# Minibinder edits against a Methylobacterium LprI-like protein

A tyrosine sits in a loop at the edge of an otherwise largely helical site on the target, a lysozyme inhibitor LprI-like N-terminal domain-containing protein from an unclassified Methylobacterium. All structures and outcomes here are computational estimates, and only experiments could confirm them.

Target sequence, possibly a single domain: MSRVFERAARGLGLVALGLIGCSAPAPAGEPHPCTMRPTQVDRTLCLADALKAADVDLNQVYRTLNDRLDTNGKRNLVAAERAWIAFRDRECDLRTGYDTVDLANNGTLAPYLVGDCRLGLTRARTTELRRQLTCPGGDLSCAP

Starting 63-residue binder: SDEEEDAEFAREFARRRPIARPLMELAMRILDAGLSQSLANAIYNAGWELVPSIESPIQRRLR

Modelled complex:
């Protein structure tokens, strides 16, 4: 029993060389992980706060990108984001089994699962739009 | 203006966020007391929905 703890400590030391995975602290407005909060209510409301921050970040990137795009690019951005919002919400309902017709059928864990799904998709979308700021409108002449 | 839209989003969030916790805590007390599960579920989800149902300025424009 005690030797297992000793080997686990050595293994953790070797995993410390993989700090690259932890070297990217969350950007401002991304207070995750919520899994460390003491109660289910605390964890779920932590996700609500993180979702609000993620929506702010997405709005900022969207507006910056929209301002730089020409008329055709603005139309395409609006259409793409409209479709993406619908996708995000329906996809997270699908992934979690959320009942959109009878909310009383959703257990008290359902908001956490939906919120976590939405947070992940929203952060990923912000990253995708931020990438467009360096090469907007599919301009292939933009080099990385 | 964009600044006014952002401020409105922040104000609405600040108004609703404090309400969500007591509703969700009440639901957990109902559940822990062995009362109606469907009532606890409904109250908990209603408290949650106060917050993510606030559409950001972009979501409003795009819906």
């Amino acid at each position: 029993m005690s030797r297992v703890f000793e080997r686990a400590a050595r293994g953790l030391g070797l995993v410390a060389l993989g700090l690259i995975g932890c070297s990217a602290p969350a950007p401002a407005g991304e207070p995750h992980p919520c899994t460390m909060r003491p109660t289910q209510v605390d964890r779920t409301l932590c996700l609500a706060d993180a979702l609000k921050a993620a929506d702010v970040d997405l709005n900022q990137v969207y507006r910056t990108l929209n301002d730089r795009l020409d008329t055709n690019g603005k139309r395409n951005l609006v259409a793409a984001e409209r479709a993406w919002i619908a996708f995000r919400d329906r996809e997270c309902d699908l992934r979690t089994g959320y009942d959109t017709v009878d909310l009383a059928n959703n257990g008290t864990l359902a908001p956490y699962l939906v919120g976590d799904c939405r947070l992940g998709l929203t952060r990923a979308r912000t990253t995708e739009l931020r990438r467009q700021l360096t090469c907007p409108g599919g301009d292939l002449s933009c080099a990385p | 203006s964009d600044e006014e839209e952002d401020a409105e989003f922040a104000r609405e969030f600040a108004r609703r966020r404090p309400i969500a916790r007591p509703l969700m805590e009440l639901a957990m007390r109902i559940l822990d007391a062995g009362l109606s599960q469907s009532l606890a579920n409904a109250i908990y989800n209603a408290g949650w929905e106060l917050v993510p149902s606030i559409e950001s300025p972009i979501q409003r424009r795009l819906r």

In the starting model, the binder's first helix runs along the target from V41 to R63. Its second meets target T44, A48, P111 and the loop around N106, and its third reaches target Y62 and I85. Each candidate carries binder edits and is compared with the parent, the best design so far.

## D2I+N45M

D2I+N45M ranks far lower than the parent. I2 gives up a salt bridge with target R63. M45 lies against target Y98, L103, N106 and P111 but cannot keep asparagine's hydrogen bond to the N106 backbone. Either polar loss could be responsible.

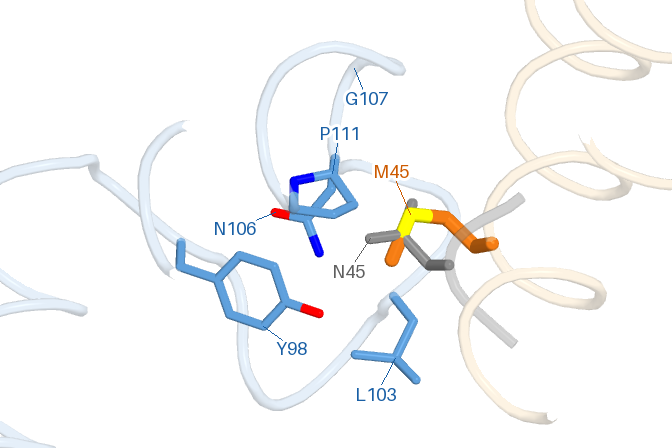
N45M is shown near target Y98, L103, N106 and P111, with the old side chain gray, the new one orange and target residues blue. In every panel, a dashed line is a polar contact in that particular model; some don't hold up in repeat predictions, and the text doesn't count them.

## D2T+M24S

D2T+M24S underperforms badly in silico. T2 still touches target R63, without the salt bridge. M24 spans target V41, T44 and L45, whereas serine reaches only V41, probably leaving a largely nonpolar patch uncovered.

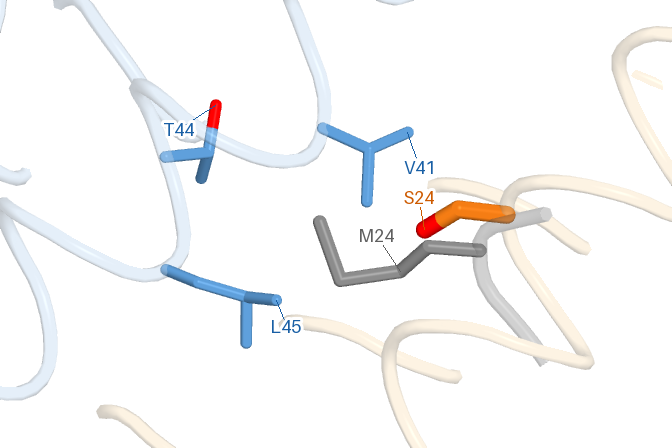
M24S is shown with target V41, T44 and L45.

## V51L+R61H

V51L+R61H ranks level with the parent and is not kept. L51 only grazes target A48, which valine contacts. H61 removes a positive charge near target R63 and leans on Y62, but binder I58 and Q59 lose contacts, perhaps offsetting any benefit.

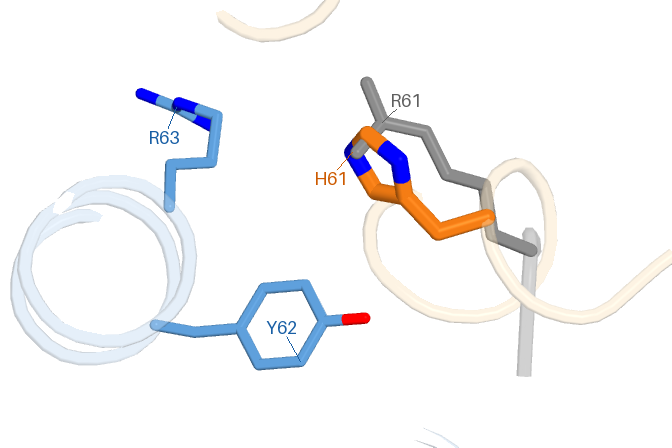
R61H is shown beside target Y62 and R63.

## F9Y+A10D

F9Y+A10D ranks higher and becomes the parent. Y9 keeps the ring's contacts with target K52, D55 and V56, and its hydroxyl adds a hydrogen bond to D55. D10 forms a salt bridge with target K52, which alanine hardly reaches. Both suit this charged stretch, though their contributions cannot be separated.

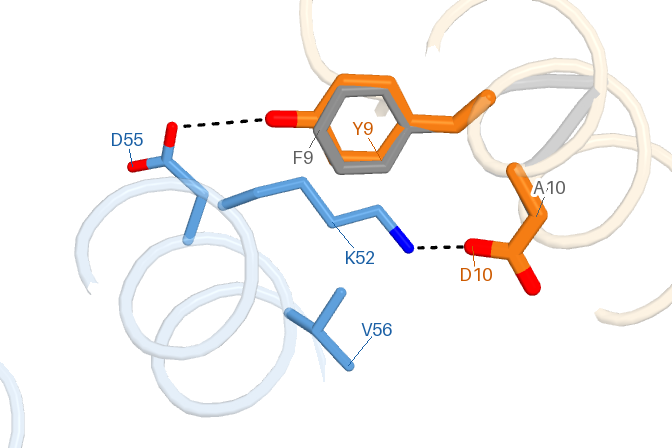
F9Y+A10D is shown with target K52, D55 and V56.

## M24N+Y44W

M24N+Y44W is computed to be strongly unfavorable. N24, like serine, retains only target V41. W44 covers a broad surface and bonds to the backbone of target T108, but forfeits tyrosine's hydrogen bonds to Q40 and T44. Both edits thus disturb the surroundings of target T44.

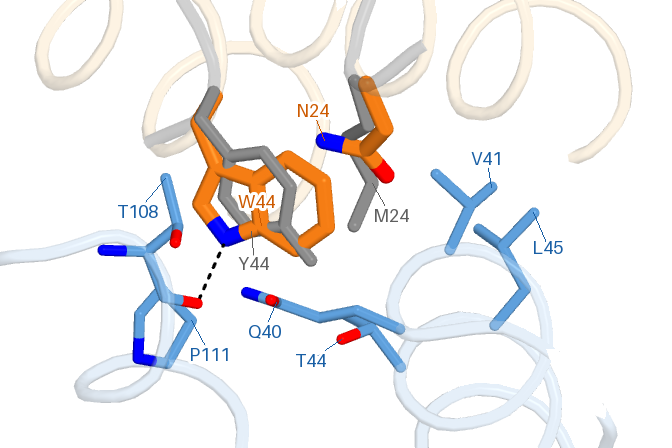
M24N+Y44W is shown with target Q40, V41, T44, L45 and T108.

## F13H+L62F

F13H+L62F underperforms the parent in silico. The smaller, more polar H13 keeps target K52 but loses D49. F62 adds target Y62 and I85 to leucine's contacts with V78, E81 and R82. Either the loss at position 13 outweighs this, or the larger ring fits less well than its contacts suggest.

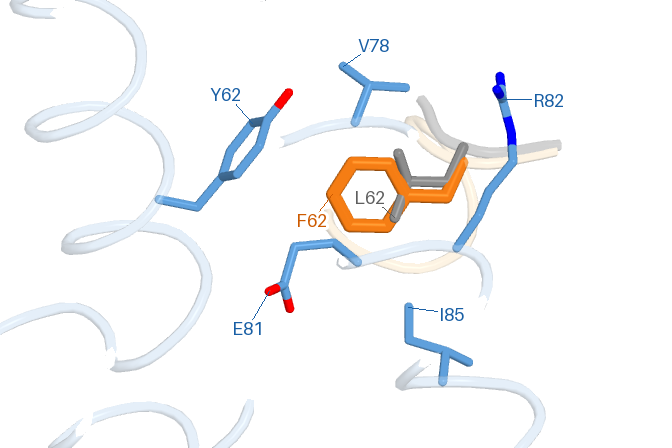
L62F is shown among target Y62, V78, E81, R82 and I85.

## D2E+L31I

With D2E+L31I the ranking is essentially unchanged, and the parent stays. E2 touches target R63 but loses the salt bridge and approaches the like-charged D67. I31, like leucine, only brushes target T108. The bridge from position 2 appears dispensable here.

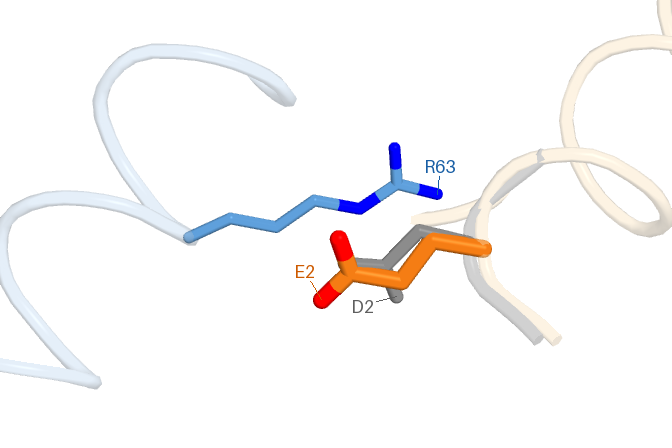
D2E is shown beside target R63.

## Y44F+P57D

Y44F+P57D ranks lower. Without the hydroxyl, F44 keeps target T108 and P111 but loses V41 and the hydrogen bonds to Q40 and T44. D57 hydrogen-bonds to target N59, which proline simply touches, but brings its negative charge against D55. Either change could cost.

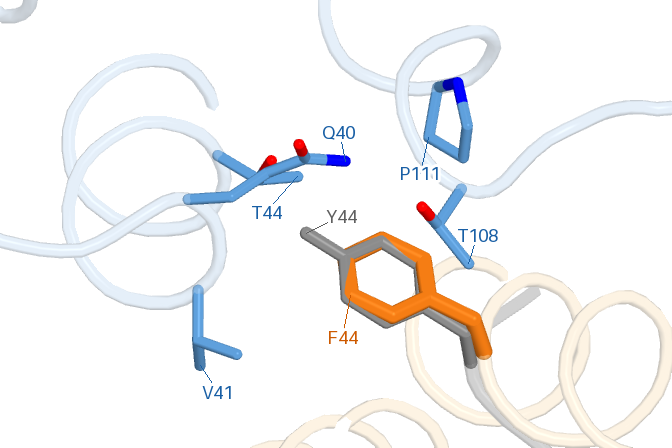
Y44F is shown with target Q40, V41, T44, T108 and P111.

## R21Y+R61Y

R21Y+R61Y is computed to be unfavorable. Y21 replaces a salt bridge to target D42 with a hydrogen bond, while Y61 removes the like-charge pairing with target R63 and bonds to it. The binder shifts, however, and its E5 and D6 lose salt bridges to target R63, so the cause may be spread across the interface.

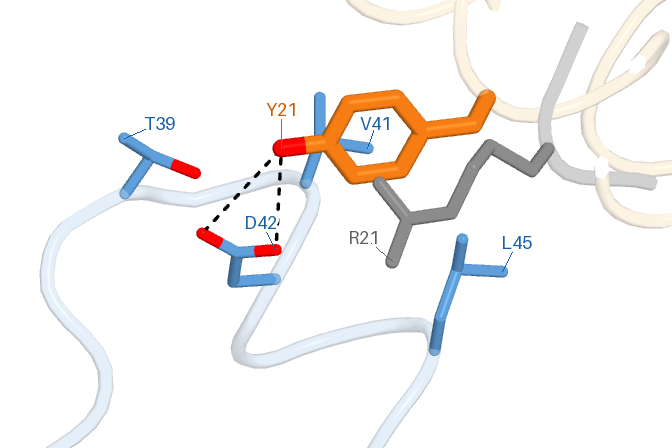
R21Y is shown near target V41, D42 and L45.

## A20R+N45E

A20R+N45E ranks far below the parent. R20 reaches target L45 more fully than alanine, while binder R17 loses that contact. E45 keeps a hydrogen bond to target Y98 but loses the one to the N106 backbone. Like methionine, glutamate lacks a side-chain donor, which suggests that this loop favors asparagine's amide.

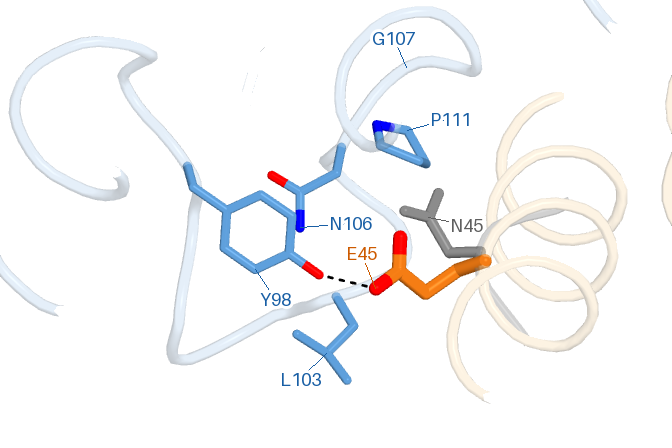
N45E is shown with target Y98, L103, N106 and G107.

## P22A+I58L

P22A+I58L outperforms the parent in silico and is carried forward. Binder L58 loses a backbone hydrogen bond to target N59 but extends its contacts from N59 and Y62 to target L58 and I85, plausibly filling a hydrophobic recess better. Position 22 has no lasting target contact either way, though removing proline may steady the helix.

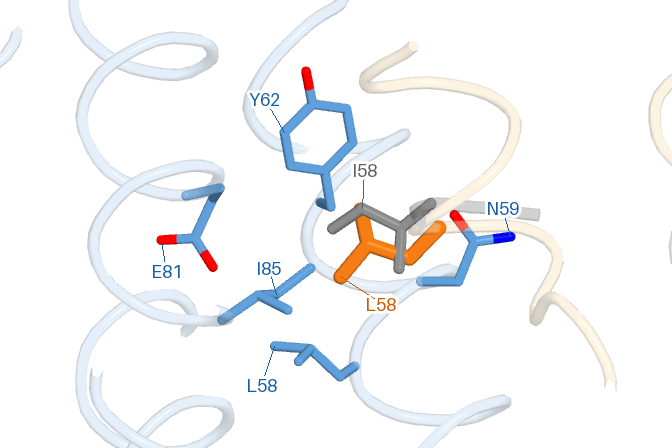
I58L is shown among target L58, N59, Y62 and I85.

## M24Q+R61P

M24Q+R61P ranks lower. Glutamine approaches methionine in length yet touches only target V41, suggesting that nonpolar character matters as well as reach. P61 leaves target R63 and may distort the third helix, where binder L62 loses contact with target E81 and R82.

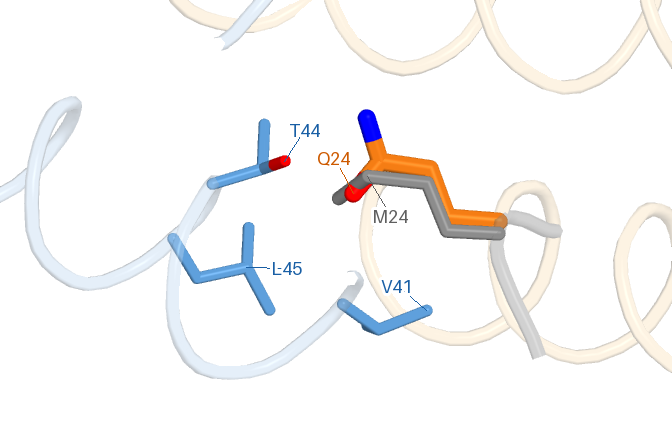
M24Q is shown with target V41, T44 and L45.

## D10F+S38T

D10F+S38T is computed to be neutral and is not adopted. F10 exchanges the salt bridge with target K52 for contact with K52, A53 and V56, apparently an even trade. T38, like serine, stays at the margin of target A104.

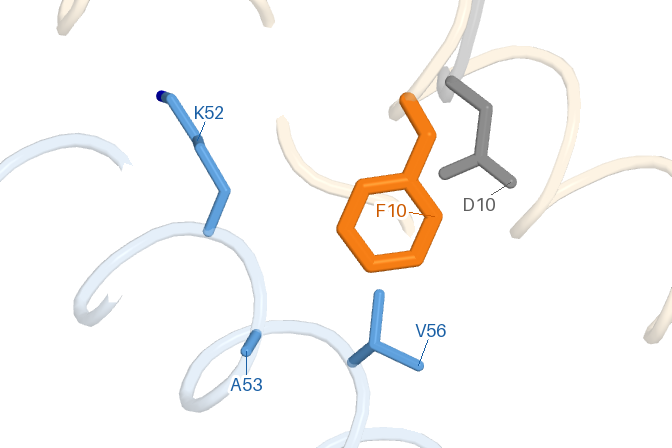
D10F is shown with target K52, A53 and V56.

## R17L+A42R

R17L+A42R performs on a par with the parent, which remains. L17 keeps target L45 but loses the salt bridge to D49. R42 retains alanine's contact with target A104 and gains a bridge to D102, so the charge changes may cancel.

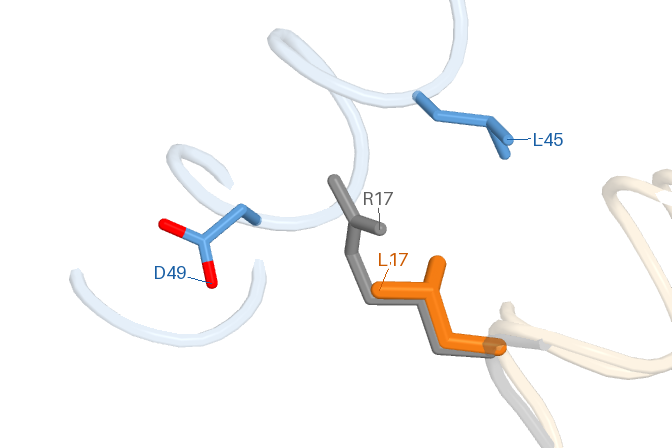
R17L is shown beside target L45 and D49.

## D10P+E49A

D10P+E49A leaves the ranking much as it is and is set aside. P10 loses the salt bridge with target K52, and A49 loses the hydrogen bond to target Y98. Neither seems essential, although new links from binder E3 to target R63 and binder D6 to target N59 may compensate.

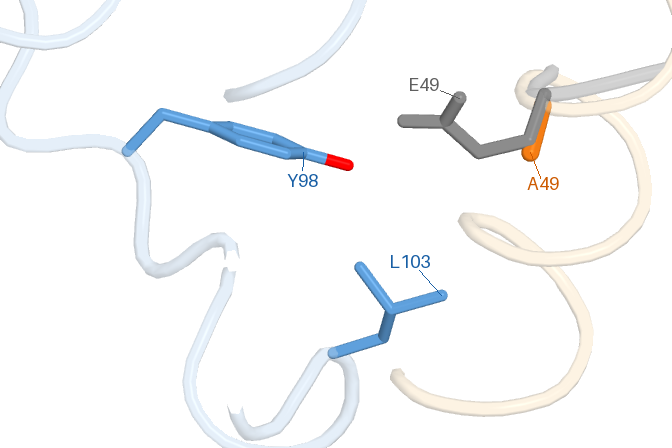
E49A is shown near target Y98 and L103.

## M24L+L58V

M24L+L58V ranks about equal, so the parent is retained. Unlike the polar replacements, L24 preserves contact with target V41, T44 and L45, consistent with a hydrophobic requirement. The shorter V58 keeps target N59 and Y62 but loses target L58 and I85 with no evident penalty, which tempers the case for filling that recess.

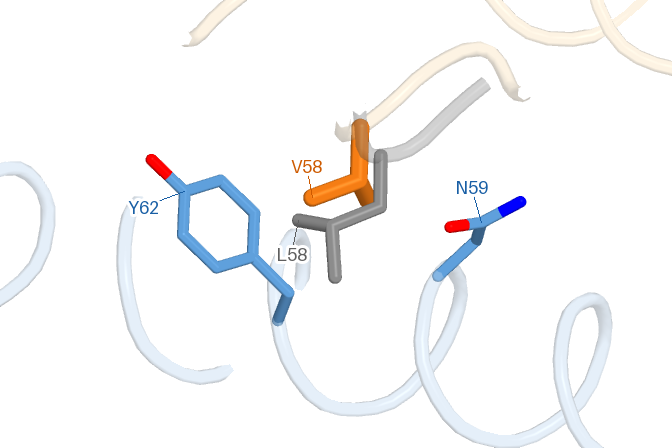
L58V is shown with target N59 and Y62, the old binder laid onto the new pose.

## Y44L+R63M

In silico, Y44L+R63M underperforms. L44, like phenylalanine, holds target T108 and P111 but loses V41 and the hydrogen bonds to Q40 and T44. Binder position 63 only skims target R82 as either residue, so the loss of tyrosine is the likelier cause.

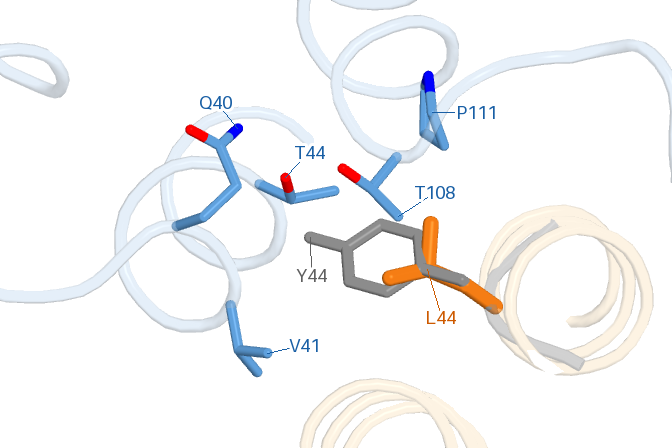
Y44L is shown with target Q40, V41, T44, T108 and P111.

## P18A+P52S

P18A+P52S is computed to be favorable and becomes the parent. Position 18 has no persistent target contact, and position 52 only grazes target R118, before and after, so their contacts do not explain the gain. Removing helical prolines may let the backbone settle. Elsewhere, binder N45 gains a hydrogen bond to the target G107 backbone, while binder Y9 loses its bond to target D55.

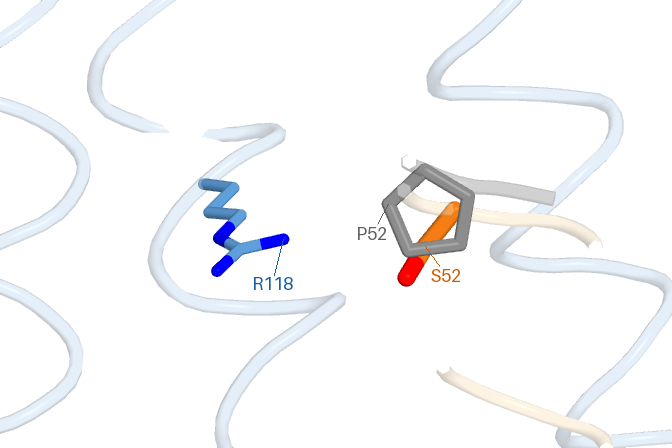
P52S is shown near target R118.

## E25N+L31D

E25N+L31D ranks alongside the parent and is not kept. N25 draws back from target V41, and D31 loses leucine's faint contact with target T108. Both positions appear peripheral.

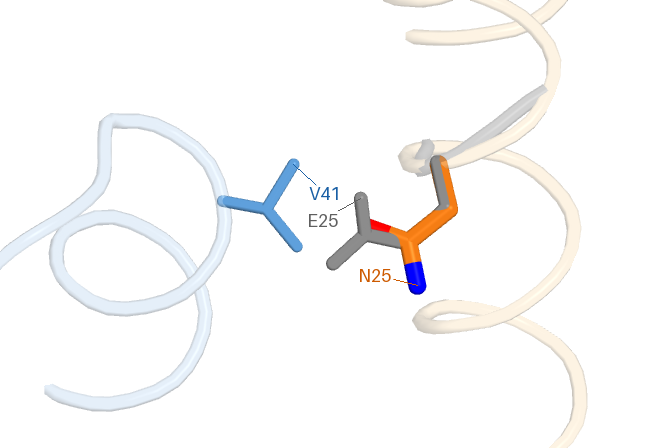
E25N is shown beside target V41.

## Final design

The best design carries F9Y+A10D+P18A+P22A+P52S+I58L. It ranks far higher than the start, and its interface is predicted with confidence.

Final sequence: SDEEEDAEYDREFARRRAIARALMELAMRILDAGLSQSLANAIYNAGWELVSSIESPLQRRLR

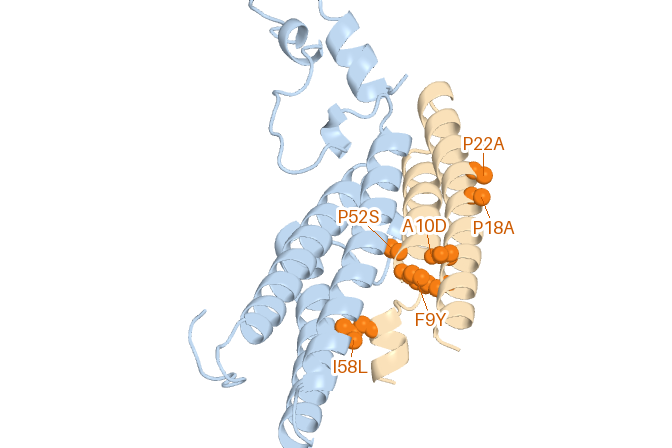
The final complex is shown with the target pale blue, the binder pale orange and side chains that differ from the start as orange spheres.

## What the predictions favor

Because edits come in pairs, single-position preferences are inferences. Binder positions 24, 44 and 45 give the most consistent signals. The predictions favor methionine or leucine at 24 to cover target V41, T44 and L45. At 44 they favor tyrosine, with its ring against target T108 and P111 and its hydroxyl bonding to Q40 and T44. At 45 they favor asparagine, which can donate hydrogen bonds to the target loop backbone.

Around this core, the favored design places aromatics at 9 and 13 against target K52, leucines at 58 and 62 near target Y62, and arginine at 21 opposite target D42. W48 lies across target T44, A48, P111 and G115 but is untested. Salt bridges from positions 2, 10 and 17 appear replaceable.

The predictions argue against polar residues at 24, losing the tyrosine at 44, and methionine or glutamate at 45. They also favor designs with the helical prolines at 18, 22 and 52 removed, although those positions make little or no contact with the target.